The target was a LAGLIDADG endonuclease from leotiomyceta, or possibly one domain of it.

Target sequence: MNIPIKYPASITINSTWFAGFFDADGTITYSIKNNYPQLTISVTNKLLIDVINYKHVFKGNVYFDKGQNGYYKWSIQSKADIDYFKTYLLKYPCKSKKKRFFFINKYYELKYLKAYCALPDNARAKAWANFNNKWNNIG

Starting minibinder sequence: SERRRIRRDFLRGSRRDYSVMGRALREMRAARRAGDRREYSELKQIYEIKVEFAIENVADYRRKMRALQ

In silico complex, binder last:
Amino acid sequence: MNIPIKYPASITINSTWFAGFFDADGTITYSIKNNYPQLTISVTNKLLIDVINYKHVFKGNVYFDKGQNGYYKWSIQSKADIDYFKTYLLKYPCKSKKKRFFFINKYYELKYLKAYCALPDNARAKAWANFNNKWNNIG
Amino acid sequence: SERRRIRRDFLRGSRRDYSVMGRALREMRAARRAGDRREYSELKQIYEIKVEFAIENVADYRRKMRALQ
């Protein structure tokens, strides 16, 4: 399934450019709001053109953050968008995020088991706490 | 020392992994006795996830120790 090329051909969806850029400036994080976890994959850069390419290929949102002379941020949060980006990274692996990449699947497995809201003495709650500890010890 | 810190982190991580695995196995046994197939299946998934974490913990420990030699 090919996305139409509207940019210079040297930085299209079939190049390693996205993986290299993500290796340097990408992040994989999650947060909990209203006792509900949300995973975010994001990339930041001073130049809009470098960040907007991610939106055109992988969907998601781009916005401008005014902090520290300003920068642009692309992010995805839906499982569908994250799964699509994961298939790209399987083809063009990113060394610096290899352990976090492994943890994405475990994050969703635990999320679907509702481990984040299990009763305290349940094995699910213990597994979620252990996952959080491992996540925070990955650079 | 760095070697002592790496060993301490590994043992602590292993203890946590094994504690969760043990709890899951006990709850699976209770679910089987109660005939609760859904609960048994979900706890088995928890157990399997923690087995994978324990394996990765050992692999990570070995990599860190090799890097010090």

Every structure and binding outcome described here was predicted by computation, and nothing was measured.

Let's talk about D9R, on the binder's first helix, where D9 had no lasting contact with the target. The mutation left predicted binding about the same. The arginine found no steady partner either, which probably explained why a full charge reversal mattered so little. The starting design remained the current lead.

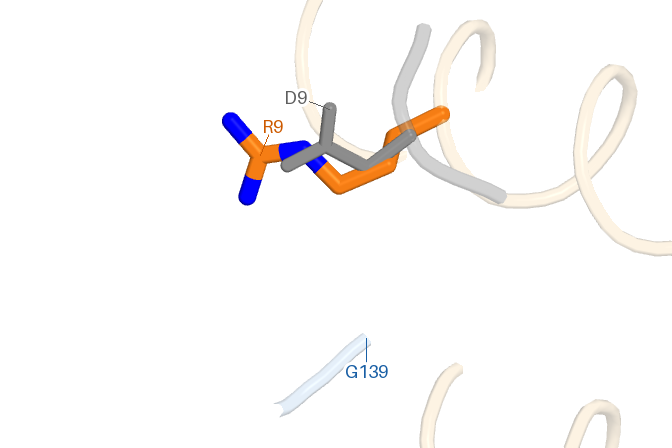
D9R near target G139, with the old side chain in gray, the new one in orange and the target in blue. Throughout, dashed lines are the polar contacts of just the one model drawn; the text goes by what most predictions agree on, which may be fewer bonds.

V20Y replaced a first-helix valine that rested against target K126 and A127. Its predicted consequence was weakened binding, and the valine stayed. The mutant could not be placed on the target with confidence, so there were no new contacts to inspect. My guess is that the ring was too large for a space that suited valine.

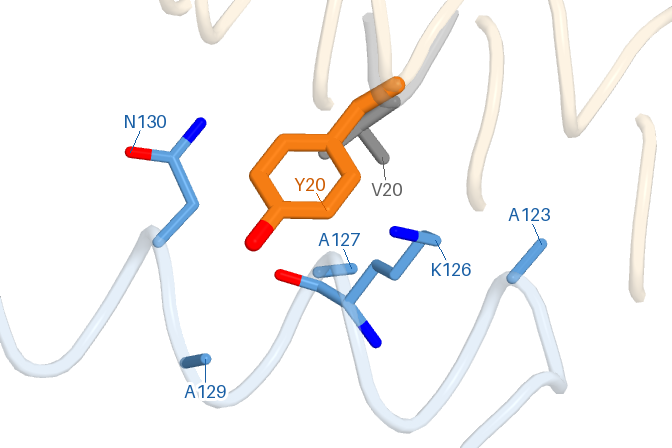
V20Y laid onto the earlier pose, with target A123, K126, A127, A129 and N130.

The binder was next altered by E39Y, at a second-helix glutamate that formed a salt bridge with target R124. Its predicted grip was thereby loosened, and the mutation was dropped. No reliable pose emerged, but a neutral tyrosine cannot supply the countercharge to an arginine, so the lost ion pair was a plausible cause.

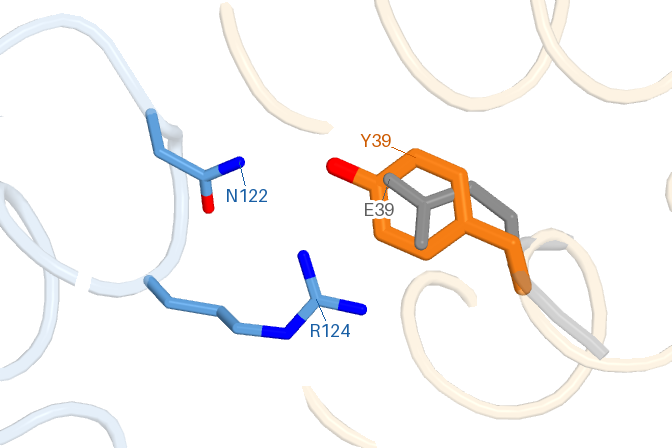
E39Y laid onto the earlier pose, with target N122 and R124.

R23Q changed a first-helix arginine that hydrogen-bonded to the backbone of target D121 and lay against A123 and K126, its positive charge close to that of the lysine. In the presence of R23Q, predicted binding appeared greatly enhanced, and this mutant became the current lead. The glutamine kept the backbone bond and the packing, and added a hydrogen bond to K126. Elsewhere, binder K50 gained a hydrogen bond to target N130. The likely benefit was that a neutral amide removed the repulsion while still offering a slender, polar side chain.

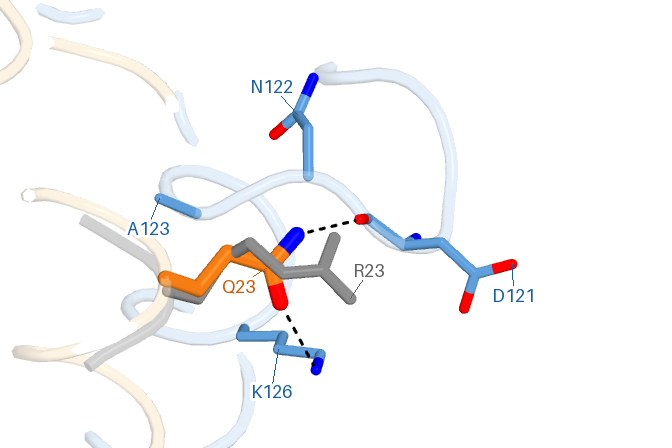
R23Q with target D121, N122, A123 and K126.

E56H lay on the second helix, where the glutamate touched target F102. Binding after E56H was much improved, as far as the prediction went, and the mutation joined R23Q in the current lead. The histidine contacted target F103 as well as F102. A carboxylate is a poor neighbor for phenylalanines, and an aromatic ring that can remain neutral probably matched this patch better.

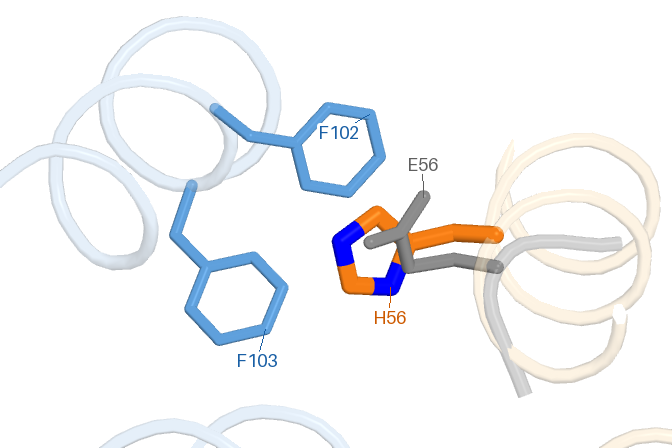
E56H with target F102 and F103.

R16I replaced a first-helix arginine that hydrogen-bonded to target N133. Against the current lead, it was predicted to make a far poorer binder, and R16 was kept. The isoleucine leaned on target N130 instead, while binder K50 picked up contact with target A127 and binder Q23 lost its contact with target N122. A short hydrocarbon side chain cannot donate a hydrogen bond, so I suspect this site needed the reach and polarity of arginine.

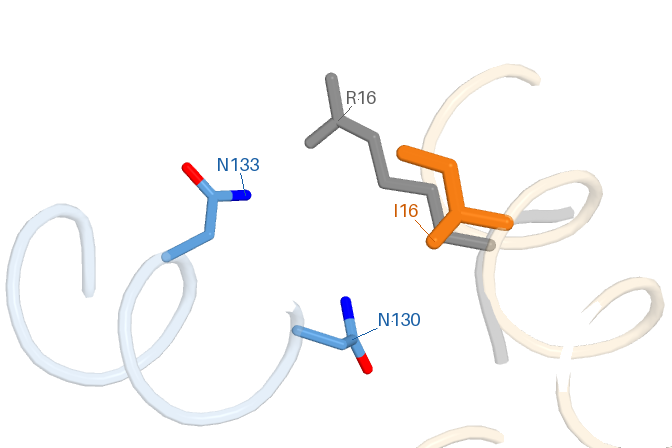
R16I with target N130 and N133.

Let's turn to Q23V. In the current lead, the glutamine hydrogen-bonded to target K126 and the D121 backbone, and nestled against N122, A123 and K126. The mutation badly hurt predicted binding and was discarded. The modelled complex was too uncertain to read. Valine is as neutral as glutamine, so avoiding a positive charge was apparently not enough, and a short, branched side chain probably lacked the length and polarity for this loop.

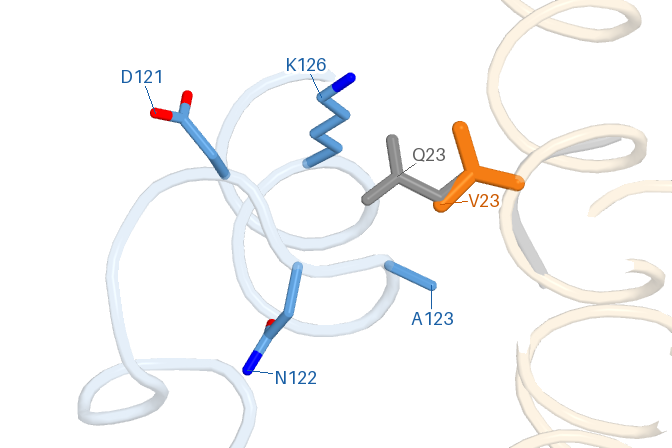
Q23V laid onto the earlier pose, with target D121, N122, A123 and K126.

E52S shortened a second-helix glutamate that lay along target K106 and formed a salt bridge with it. The computed consequence was greatly weakened binding, so E52 stayed. The serine hydrogen-bonded to K106 but gave up both the packing and the ion pair. Binder K50 also settled against target A127 and N130, and binder Q23 lost touch with target N122. A hydrogen bond from so small a residue seemed a poor substitute for the broader contact of glutamate.

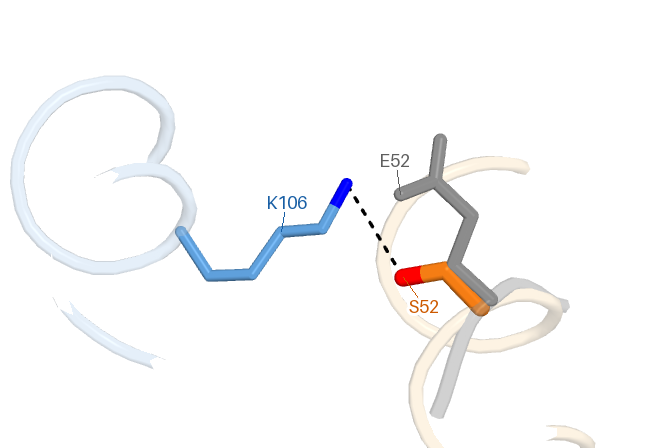
E52S with target K106.

The binder was altered by E39Y again, now alongside R23Q and E56H, with E39 still paired to target R124. Its modelled grip was loosened sharply, and the current lead stood. Once more the mutant had no trustworthy placement. The gains elsewhere had apparently not made this salt bridge dispensable, although the bulk of tyrosine could also have been at fault.

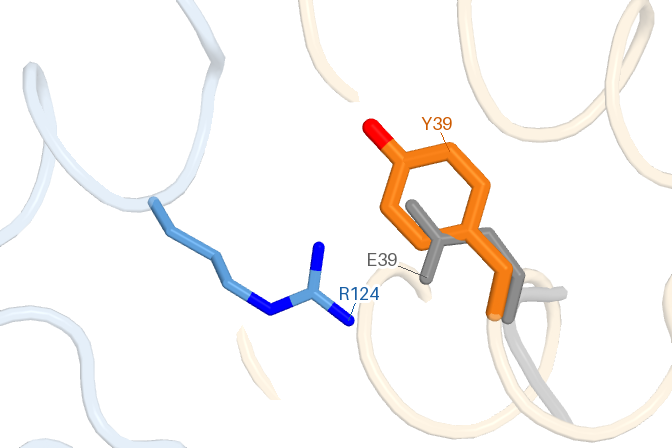
E39Y laid onto the earlier pose, with target R124.

E52K reversed the charge of the binder glutamate that lay against target K106 and paired with it. In its presence, predicted binding appeared severely diminished, and it was not carried forward. There was no dependable structure to examine, but putting a lysine opposite a lysine would be expected to turn attraction into repulsion.

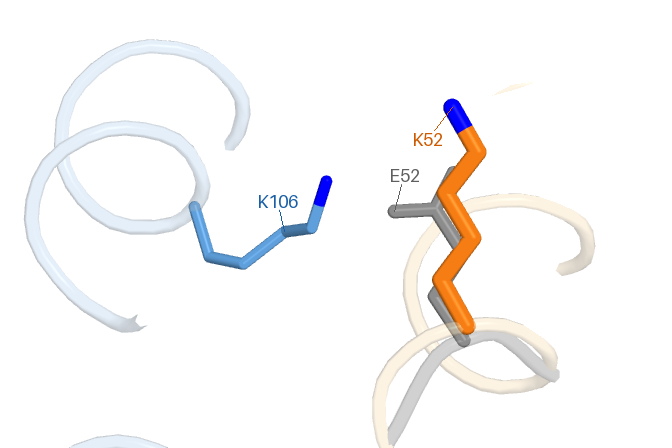
E52K laid onto the earlier pose, with target K106.

H56L exchanged the binder histidine that sat against target F102 and F103 for an aliphatic residue. Predicted binding after H56L was reduced, and the histidine was retained. The leucine reached only F102. Binder F53 lost its own contact with target F102, and binder Q23 lost its contact with target N122 and its hydrogen bond to K126. Since both glutamate and leucine missed F103 and did worse than histidine, a flat ring touching both phenylalanines seemed to matter more than hydrophobicity alone.

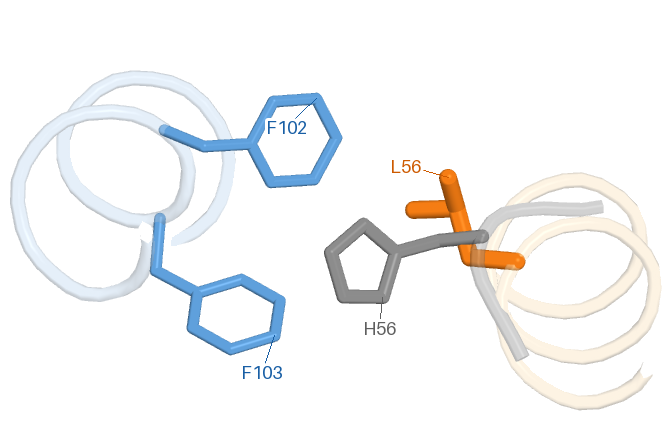
H56L with target F102 and F103.

Q23F put an aromatic ring in place of the binder glutamine that bonded to target D121 and K126 and touched N122 and A123. Against the current lead, the mutant was predicted to be a much poorer binder, and it was set aside. Its position on the target was unresolved. With both a small and a large hydrophobe faring badly here, the simplest reading was that the site preferred a flexible, polar, uncharged residue.

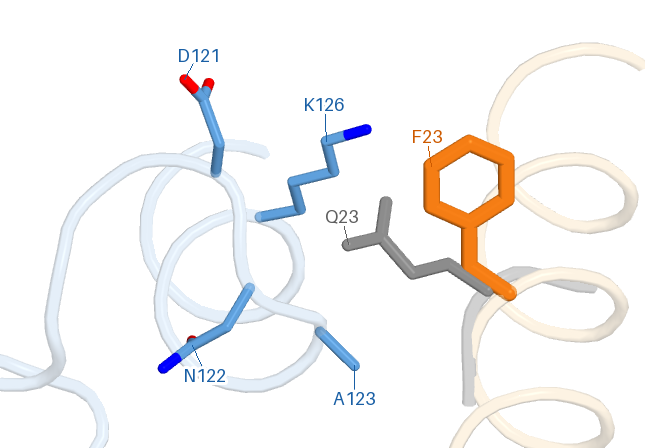
Q23F laid onto the earlier pose, with target D121, N122, A123 and K126.

Let's talk about F53Y, which added a hydroxyl to a second-helix phenylalanine lodged among target F102, F103, K106, F131 and K134. It hurt predicted binding severely, so F53 stayed. No convincing pose was found. I would infer that the ring occupied a snug, largely nonpolar pocket, where a hydroxyl either did not fit or would be buried without a partner.

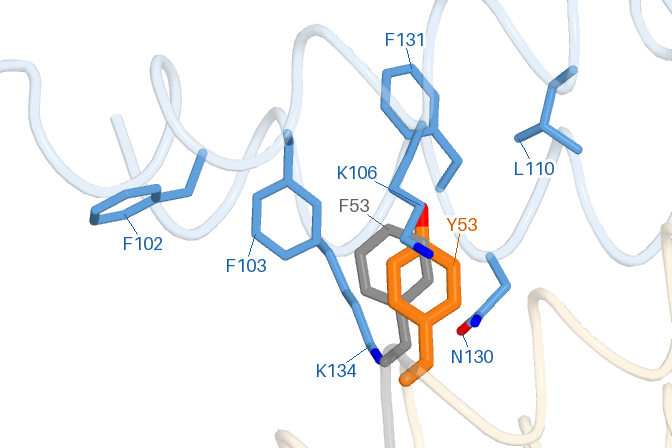
F53Y with target F102, F103, K106, L110, N130, F131 and K134.

K50N replaced a second-helix lysine that hydrogen-bonded to target N130. The predicted consequence was strengthened binding, and the current lead now carried R23Q, E56H and K50N. The asparagine kept the bond to N130, while the contacts of the first helix shifted. Binder R16 packed against target N133, binder S19 hydrogen-bonded to target K126, and binder V20 reached target N130. Binder Q23, however, lost its hydrogen bonds to target D121 and K126 and its contact with N122. Perhaps the shorter, neutral residue let the helices seat better, or removed a positive charge from the vicinity of target K134, but the contacts did not single out a cause.

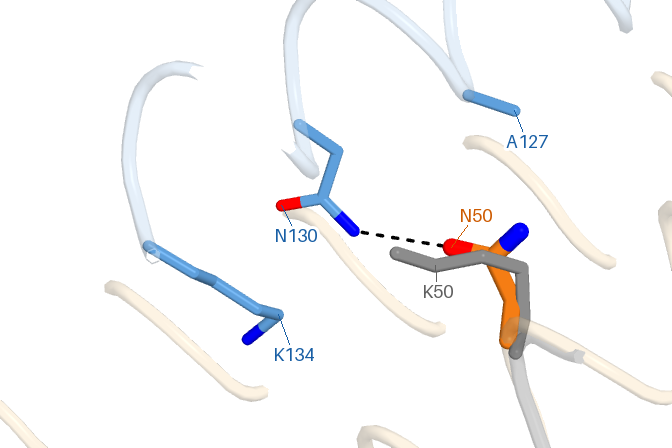
K50N with target A127, N130 and K134.

The binder was then altered by A24L, at a first-helix alanine that only grazed target A123. Its predicted grip stayed much as it was, and the mutation was not adopted. The leucine did pack against A123, and binder Q23 recovered its hydrogen bonds to target D121 and K126. However, binder S19 lost its bond to that lysine, and binder I46 traded target A123 and A127 for L110. The extra bulk seemed to redistribute contacts with no net gain.

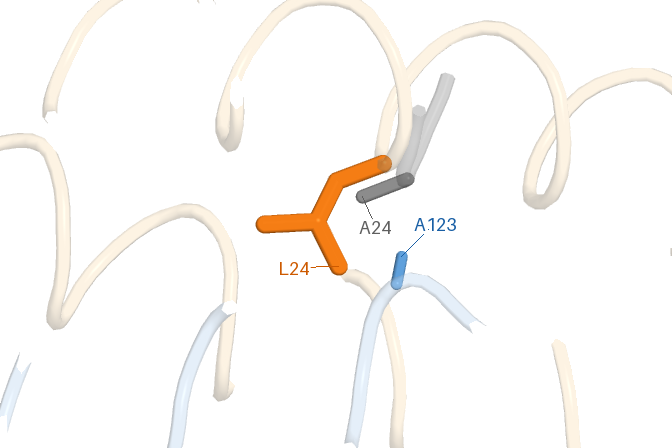
A24L with target A123.

E27Y changed a first-helix glutamate that lay against target N122 and A123 and hydrogen-bonded to the A123 backbone. With E27Y present, computed binding appeared greatly diminished, and the glutamate was kept. The mutant gave no credible arrangement of the complex. A carboxylate is a good acceptor for an exposed backbone NH where a loop enters a helix, and a bulky tyrosine probably could not reproduce that geometry.

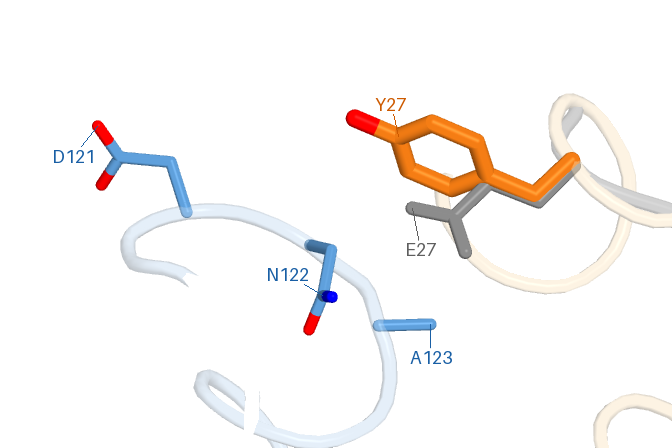
E27Y laid onto the earlier pose, with target D121, N122 and A123.

E52N put a neutral amide in place of the binder glutamate that packed and paired with target K106. Binding after E52N was essentially unchanged in the prediction, so the current lead kept E52. The asparagine lost the salt bridge but still lay against K106, while binder H56 lost contact with target F103. Taken with the serine and lysine mutants, this suggested that packing against K106 without repelling it mattered more than the ion pair itself. Those mutants lacked K50N, though, so the comparison was imperfect. The result also cautioned against crediting the advantage of H56 wholly to F103.

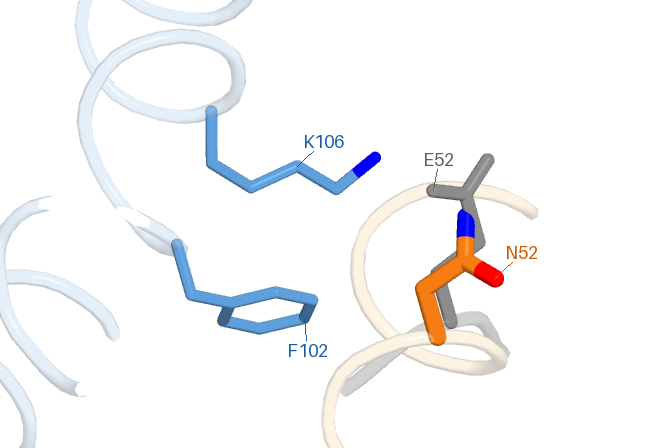
E52N with target F102 and K106.

E42D trimmed a methylene from a second-helix glutamate that touched target L113 and formed a salt bridge with R124. Against the current lead, it was predicted to leave the binder about as good as before, and it was not taken up. The aspartate preserved both interactions, presumably because the long, flexible arginine could meet an acid of either length.

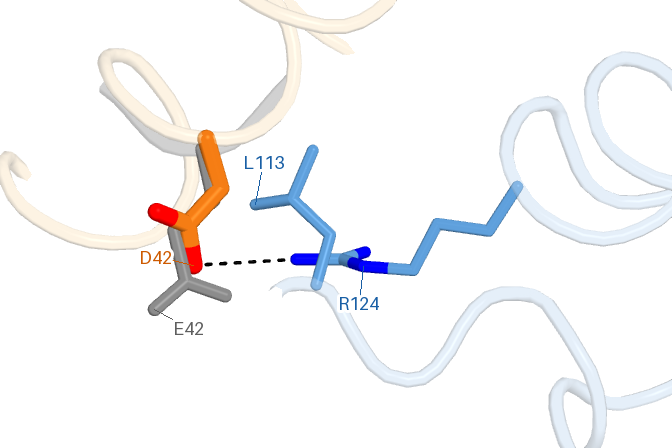
E42D with target L113 and R124.

Let's consider S19T, on the first helix, where the serine hydrogen-bonded to target K126. It did not appreciably change predicted binding, and the serine stayed. The threonine made no persistent contact with the target, so the hydrogen bond had probably contributed little, as is common when water can take its place.

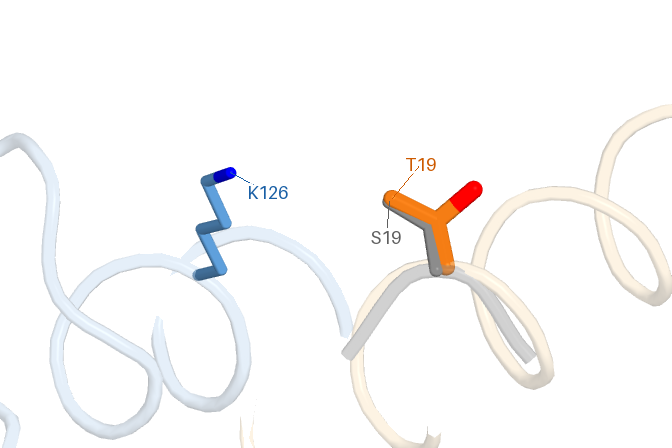
S19T with target K126.

The best design overall carried R23Q, K50N and E56H. It was predicted to bind far better than the starting design, and its interface was modelled with confidence.

Final minibinder sequence: SERRRIRRDFLRGSRRDYSVMGQALREMRAARRAGDRREYSELKQIYEINVEFAIHNVADYRRKMRALQ

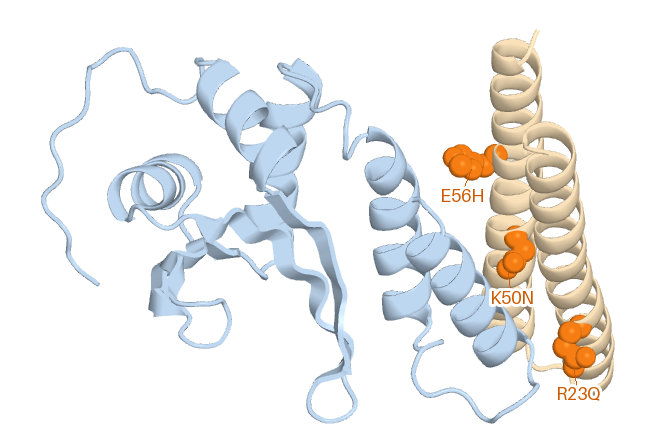
The whole final complex, with the target in pale blue, the binder in pale orange and the side chains that differ from the start as orange spheres.

Taken together, the predictions favored a binder whose second helix laid rings against the target's phenylalanines. Binder position 53 preferred phenylalanine to tyrosine among target F102, F103 and F131, and position 56 did better with histidine than with glutamate or leucine. Binder Q45, I46 and I49 extended the packing across the surface around target L110 and L113, although they were never mutated. At binder position 52, glutamate or asparagine could lie against target K106, whereas serine and lysine were residues to avoid.

Around that patch, the predictions favored well-matched polar groups. Neutral amides did better than the original positive residues at binder position 23, beside target K126, and at binder position 50, facing target N130. Positive charge was not unwelcome everywhere, since binder R16, reaching to target N133, was much preferred to isoleucine. Target R124 was served by acids on the binder, with glutamate at 39 and either acid at 42, and the backbone of target A123 by binder E27. Binder position 20 favored a compact valine, while positions 9, 19 and 24 were indifferent to the mutations tried. Above all, the predictions argued against trading the polar side chains at binder positions 16, 23, 27 and 39 for hydrophobic or aromatic ones, and against placing positive charge next to target K106 or K126.